The target is probable N-acetyltransferase 14. Its binding site combines a strand at the start of the chain with a neighboring helical surface that mixes hydrophobic and polar side chains.

Target sequence: MIIRLATFNDIPQILTLVSNVIPTMKAAGNFQWNDDYPNKEVFTKDIDLNQLWVAEIDRAVAGVAAITTDQDAEYAQAGLDITETAIVTHRLAVNINYQGRGVAAALLIQAEQEAIRRGINTLRIDTNIANQATQKLFPKLGYVLAGEISLDLRPGLRFLCYEKRINHN

The starting design, a 79-residue minibinder: DDRVTFVLPSPPTQEMLRNRARLVVNYKLGDASPGNELKEFREEPGKVIAEYEKDGHRFRVTVTGDDQNRIHSRHVRID

Backbone model:
Amino acid sequence: MIIRLATFNDIPQILTLVSNVIPTMKAAGNFQWNDDYPNKEVFTKDIDLNQLWVAEIDRAVAGVAAITTDQDAEYAQAGLDITETAIVTHRLAVNINYQGRGVAAALLIQAEQEAIRRGINTLRIDTNIANQATQKLFPKLGYVLAGEISLDLRPGLRFLCYEKRINHN
Amino acid sequence: DDRVTFVLPSPPTQEMLRNRARLVVNYKLGDASPGNELKEFREEPGKVIAEYEKDGHRFRVTVTGDDQNRIHSRHVRID
Repeated sequence: MIIRLATFNDIPQILTLVSNVIPTMKAAGNFQWNDDYPNKEVFTKDIDLNQLWVAEIDRAVAGVAAITTDQDAEYAQAGLDITETAIVTHRLAVNINYQGRGVAAALLIQAEQEAIRRGINTLRIDTNIANQATQKLFPKLGYVLAGEISLDLRPGLRFLCYEKRINHN
Repeated sequence: DDRVTFVLPSPPTQEMLRNRARLVVNYKLGDASPGNELKEFREEPGKVIAEYEKDGHRFRVTVTGDDQNRIHSRHVRID
């Protein structure tokens, strides 16, 4: 497995990955993703900002995540200080053909390496309350549940916000 | 034999290697229980090695940095 920054050549496989996970998300009651989001424009912007990461297995895109410092103001609903600089992971997804391979964990471990590299002490992520896999994964990686939030761009949906604090010693 | 290569935008630090090894062990080992424990954690410049026991087997995590801005993580059974 190779964890690397995405290039524009990765976009077709990323969009296919997303289109393939949406039915499974909807079947589990998670409606946060659709044909309008995340789309090519969103991933193009992530690549332009040098924040889109992919997991590659056998030359296939096995997973994707945006590792950013772009924090939603709604994280304050979970009691988090949104004025603190944090690494915030967005758009985490695993290719349905590569599940159970540690792909999501490897991408979140890369998010922690980005925090270490930048001297940032705090990592944050949110997930839909229907996503059982991420709720089991995040504690294994040392994330702590901070609280439940709503997002203005996702009306009617509920999310769990997680935080991990790290030391740079 | 499980291998992950991280391609970084800058040189890896010893802290990154150490943190990687800790995270991989914690992720693979899970919650502490009888016979499921860290046995060794050692480091030298550019390299971290951790060994743990799980379910009657012994495993090694080796994490190295190189001069091409990469972290190499290797997980193997050693018994």

The binder's first strand pairs with target M1 and I3, while its first helix lies across target I109, E112 and I116. Each mutant is compared with its parent, the best design so far. None was made or tested in a lab, so all structures and binding effects are predictions.

## Mutant 1

How do F6L, R18S and R20W affect binding? Positively, the prediction says. On the binder's helix, W20 keeps arginine's contact with target I109 and adds Q113, which also gains hydrogen bonds from binder N19 and the M16 backbone. On the strand, the smaller L6 retains target I3 but loses I109 and Q110, while S18 gives up a glancing contact.

An uncharged side chain may suit hydrophobic I109 better, though no single mutation can take the credit. This becomes the parent.

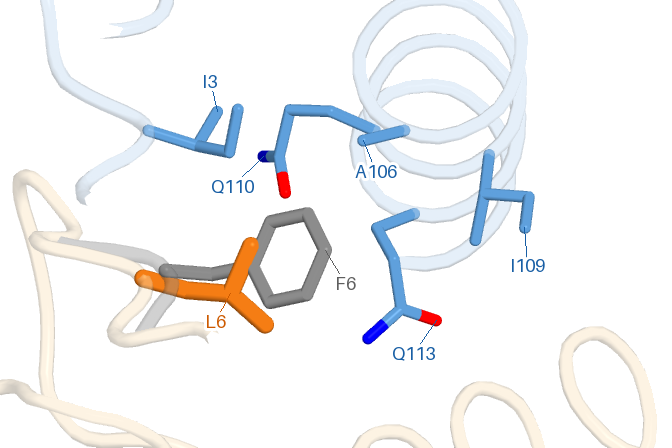
F6L near target I3, I109 and Q110, with the old side chain gray, the new one orange and target residues blue. Throughout, dashed lines are the polar contacts of just the one model drawn; only those that persist from model to model count as bonds in the text.

## Mutant 2

What happens when the binder carries P9F and Y27R? Predicted binding deteriorates sharply. In the parent, loop residue P9 rests on target R117, and helix residue Y27 sits against target A105, L137, K140 and L141. The mutant cannot be placed reliably. Putting a charge on that largely hydrophobic patch, or loosening the loop, could be responsible.

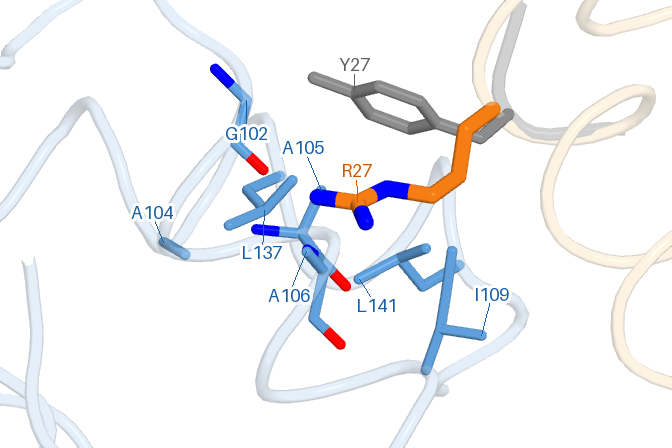
Y27R overlaid on the parent's pose, near target A105, L137 and L141.

## Mutant 3

Would L6F, S18L and L23T make the binder better? Probably not; computed binding looks unchanged. F6 regains target Q110, L18 makes no lasting contact, and T23, on the helix, keeps target I109 but loses E112. Binder N19 switches its hydrogen bond from target Q113 to E112, M16 gains target R117, and W20 leaves Q113. Gains and losses may cancel, and the parent stays.

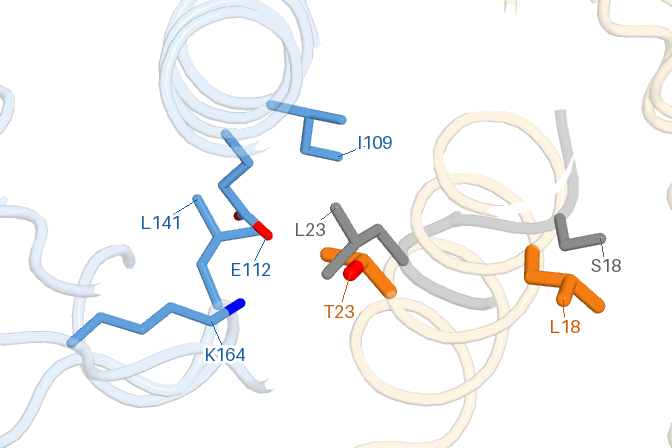
L23T and S18L, with target I109, E112, L141 and K164.

## Mutant 4

What is the impact of T5L and W20F? Strongly negative, by prediction, with no dependable bound structure. The parent's T5 pairs with target M1 and I3 through its backbone. Leucine could make the same bonds but favors strands less than threonine does, while phenylalanine offers target I109 and Q113 a smaller ring. Either might matter.

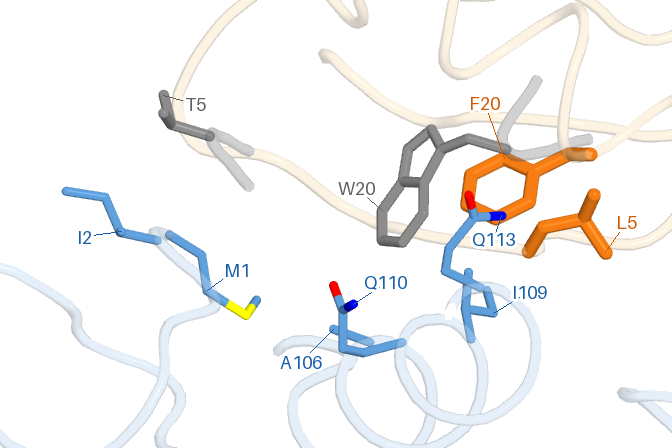
W20F and T5L, with target M1, I2, I109 and Q113.

## Mutant 5

What happens to binding with N19I? It is predicted to fall steeply. The parent's N19 hydrogen-bonds to target Q113 and leans on I116. Isoleucine's side chain cannot make that bond, and the mutant finds no convincing fit, suggesting that this helix position needs a polar group.

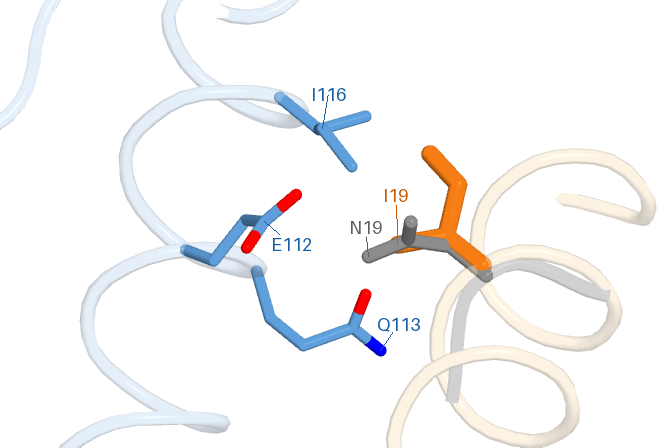
N19I overlaid on the parent's pose, near target E112, Q113 and I116.

## Mutant 6

Would M16K, N26G and I71N improve the binder? Probably not; modelled binding is far worse, and the placement uncertain. The parent's M16 lies against target Q113, while N26 and I71 only graze the target. Lysine may be repelled by nearby target R117, glycine may weaken the helix, and asparagine may unsettle the fifth strand.

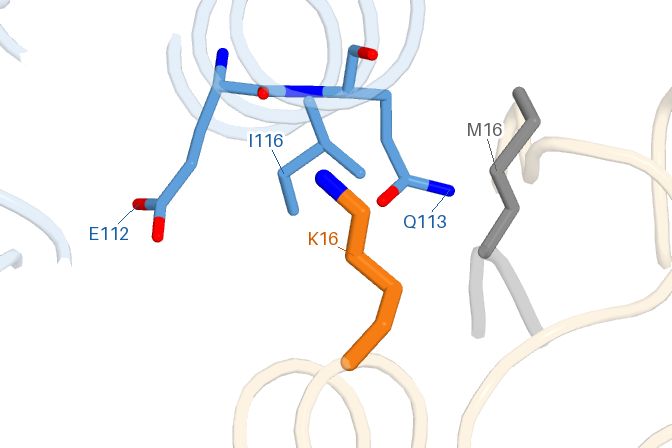
M16K overlaid on the parent's pose, near target E112, Q113 and I116.

## Mutant 7

How do M16I and N26A affect binding? Very negatively, in the prediction, and no trustworthy complex emerges. Isoleucine branches close to the backbone, which could disturb the helix where M16 meets target Q113. Binder N26 only brushes target K140, but its replacement cannot be cleared of blame.

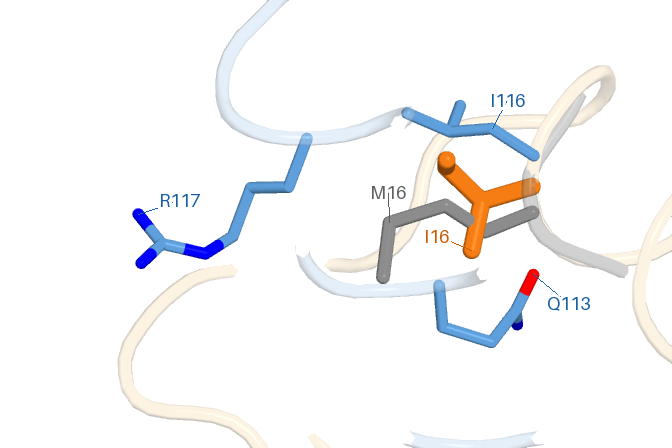
M16I overlaid on the parent's pose, near target Q113, I116 and R117.

## Mutant 8

What happens with T5M and E15Y? Binding is expected to deteriorate badly. The parent's T5 pairs with the target strand, and E15, on the helix, touches target I116. A weaker strand former or a bulky ring could interfere, but without a reliable structure the cause stays open.

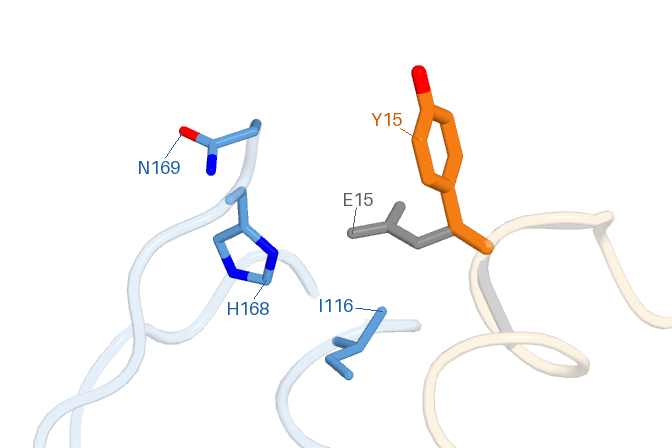
E15Y overlaid on the parent's pose, near target I116, H168 and N169.

## Mutant 9

Would M16Q make the binder better? Probably not; predicted binding stays about level. Glutamine preserves both the packing and the backbone hydrogen bond with target Q113. A long, flexible shape may matter more here than methionine's hydrophobicity. The parent keeps M16.

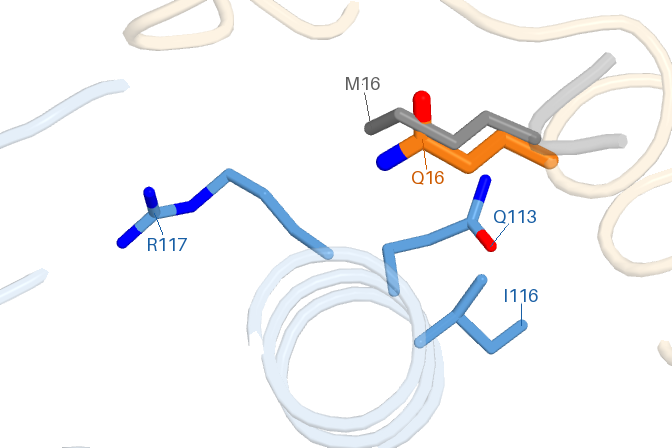
M16Q beside target Q113, I116 and R117.

## Mutant 10

What is the effect of M16S and Y27L? A large loss of predicted binding, with no settled pose. Both helix side chains shrink: serine has less reach toward target Q113, and leucine may fail to span the patch from target A105 to L141 as tyrosine does.

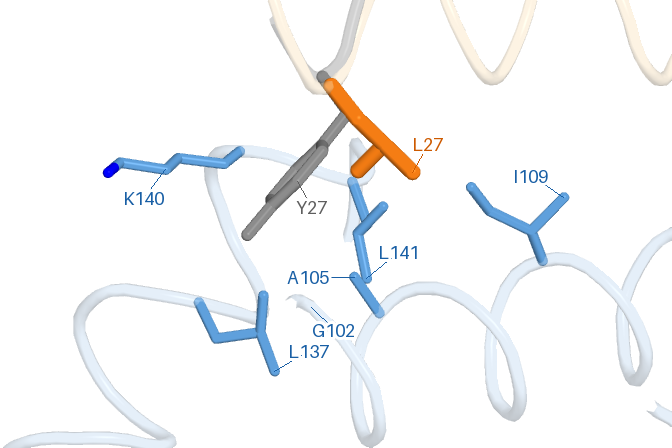
Y27L overlaid on the parent's pose, near target A105, L137, K140 and L141.

## Mutant 11

What happens when the binder carries T5Y, V7D and Y27L? Computed binding drops heavily, and the complex becomes uncertain. The parent's V7 pairs with target I3 and touches R4. Aspartate might attract that arginine, but it is a poor strand former. With T5 and Y27 also replaced, the causes cannot be separated.

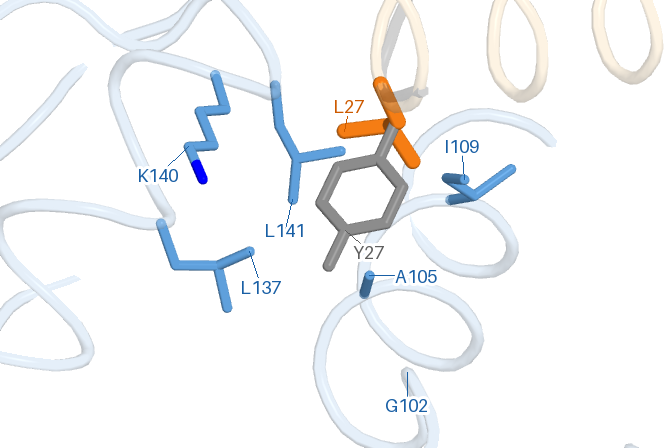
Y27L superimposed on the parent's pose, with target A105, I109 and L137.

## Mutant 12

Would E15D, R22K and I71S help? Probably not; the prediction is far worse and yields no clear pose. Aspartate shortens the side chain that meets target I116, and serine could weaken the binder's own packing. Binder R22 and I71 have little or no target contact, so the interface alone hardly explains so large a loss.

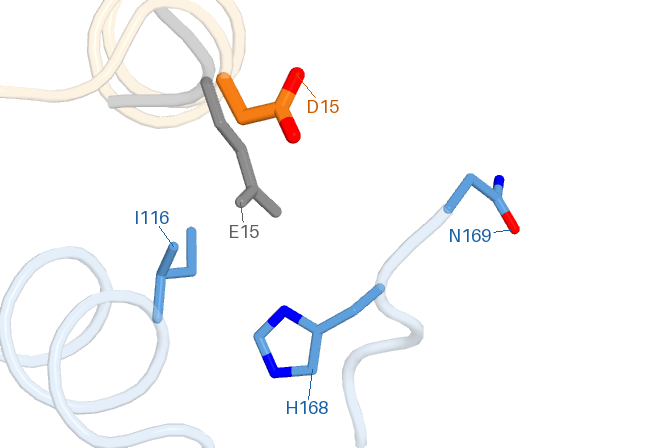
E15D overlaid on the parent's pose, near target I116, H168 and N169.

## Mutant 13

How do L6T, M16H and N19M affect binding? The predicted effect is strongly negative. T6 still touches target I3, H16 meets target Q113 and R117, and M19 keeps target I116. However, positions 16 and 19 both lose their hydrogen bonds to Q113, and binder E15 leaves I116. Packing alone apparently does not replace those polar links.

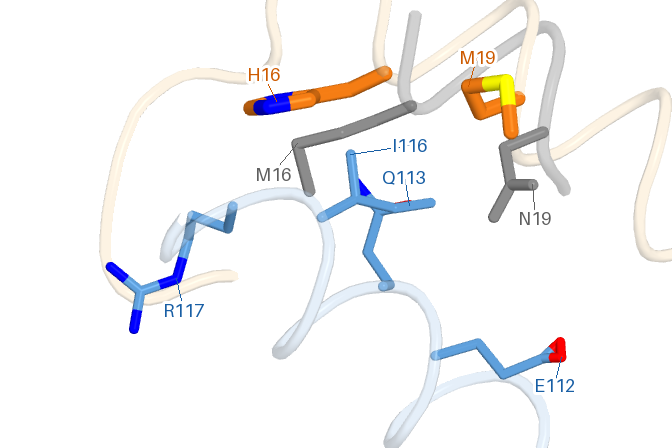
M16H and N19M beside target E112, Q113, I116 and R117.

## Mutant 14

What happens to binding with Y27M? It is predicted to weaken greatly, leaving no credible pose. Methionine is hydrophobic, but flexible and narrow. Since this is the only mutation, the patch of target A105, L137, K140 and L141 seems to need something tyrosine supplies, perhaps its broad, rigid ring.

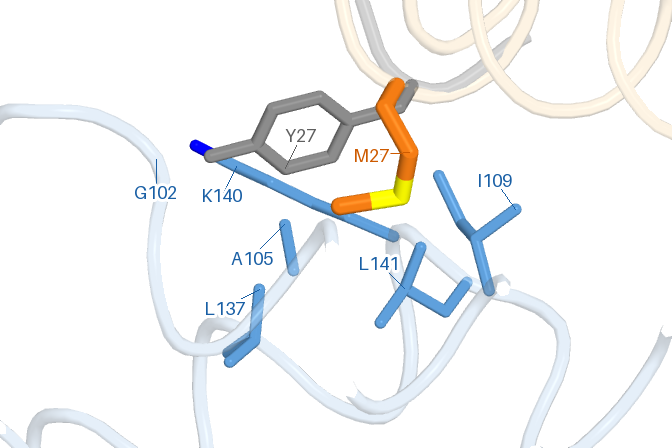
Y27M overlaid on the parent's pose, near target A105, L137, K140 and L141.

## Mutant 15

Would V7I and M16T make a better binder? Probably not; modelled binding is much poorer, with no secure placement. Isoleucine adds just one carbon beside target R4. Threonine at 16 branches near the backbone, like the isoleucine tried there earlier, and may strain the helix, though neither was tried alone.

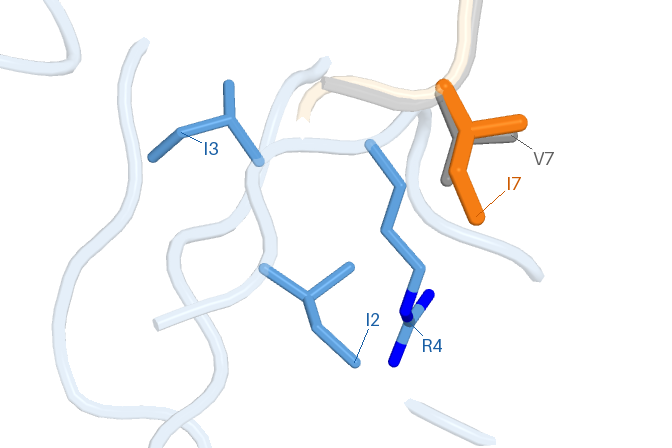
V7I overlaid on the parent's pose, near target I2, I3 and R4.

## Mutant 16

What is the impact of L23T by itself? Positive, according to the prediction. Threonine keeps the contact with target I109 and turns leucine's packing against E112 into a hydrogen bond, its methyl and hydroxyl plausibly suiting this mixed surface. Binder N19 also bonds to E112, and M16 reaches target R117.

This becomes the parent. In mutant 3, L6F, S18L or both apparently masked the benefit.

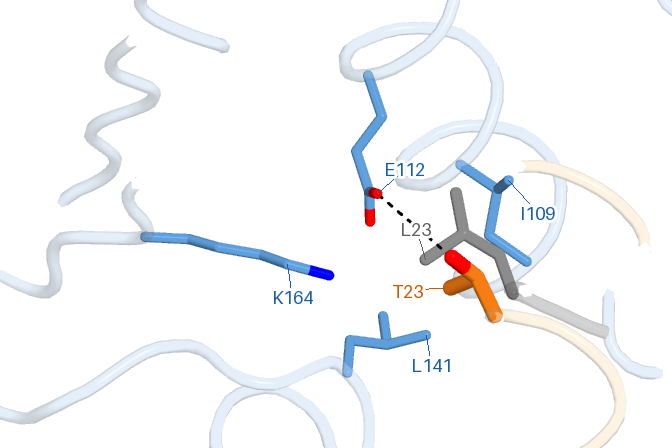
L23T beside target I109, E112, L141 and K164.

## Mutant 17

What happens with L8I, S10N and V24I? Expected binding falls far below the new parent's, and the pose is unreliable. The original strand, loop and helix residues only skim target Q110, R117 and I109, respectively. Such slight contacts do not explain the loss, which may involve the binder's own shape.

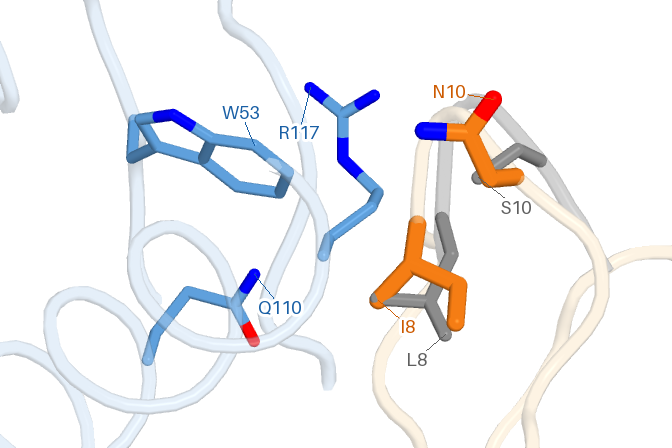
L8I and S10N overlaid on the parent's pose, near target W53, Q110 and R117.

## Mutant 18

Would S18R and W20V make the binder better? Probably, yes: predicted binding improves. V20 gives up target A106 but holds I109 and Q113, while the restored R18 just grazes target N169. Binder V7 gains a backbone hydrogen bond to target Q110 and L8 meets Q113, although M16 loses its backbone bond there.

The smaller valine may let the strand settle closer, but its role is not isolated. Both mutations are kept.

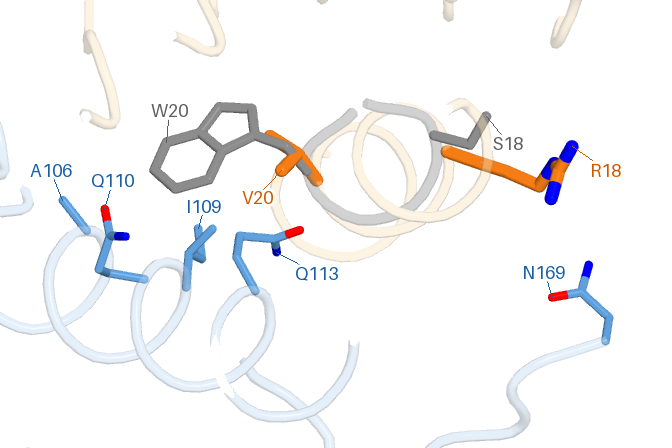
W20V and S18R, with target A106, I109, Q110, Q113 and N169.

## What the target wants

Mutant 18 is the best design overall, with a confidently modelled interface and far better predicted binding than the start. Its net mutations are F6L, R20V and L23T.

Final sequence: DDRVTLVLPSPPTQEMLRNVARTVVNYKLGDASPGNELKEFREEPGKVIAEYEKDGHRFRVTVTGDDQNRIHSRHVRID

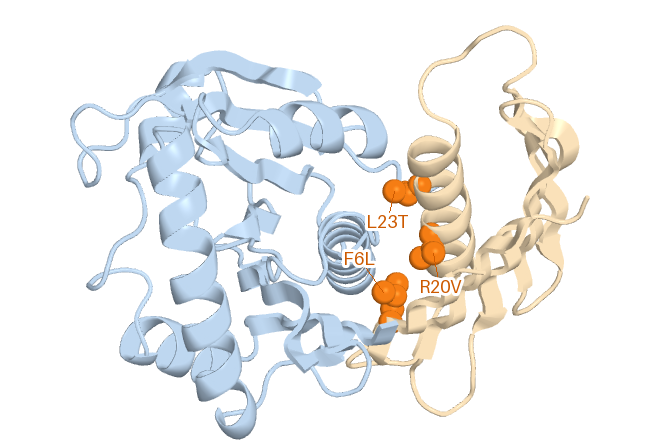
The final complex, with the target pale blue, the binder pale orange and side chains that differ from the start as orange spheres.

The predictions favor a binder strand whose R3, T5 and V7 pair through the backbone with target M1 and I3. L6 adds hydrophobic contact with I3, and P9 follows in the loop, against target W53, E114 and R117.

Along the binder's helix, they favor a long, flexible methionine or glutamine at 16, asparagine at 19 to hydrogen-bond with target E112 and Q113, a compact hydrophobic residue at 20 over target I109, and threonine at 23 to meet both I109 and E112. E15 reaches target I116 and H168 at one end, and Y27 covers the patch around target L137 and L141 at the other.

The clearest things to avoid are a hydrophobic replacement for N19 and the loss of tyrosine at 27. Replacing T5, or putting a short, early-branching or positively charged residue at 16, also looks risky in the predictions, though those mutations were only tried alongside others.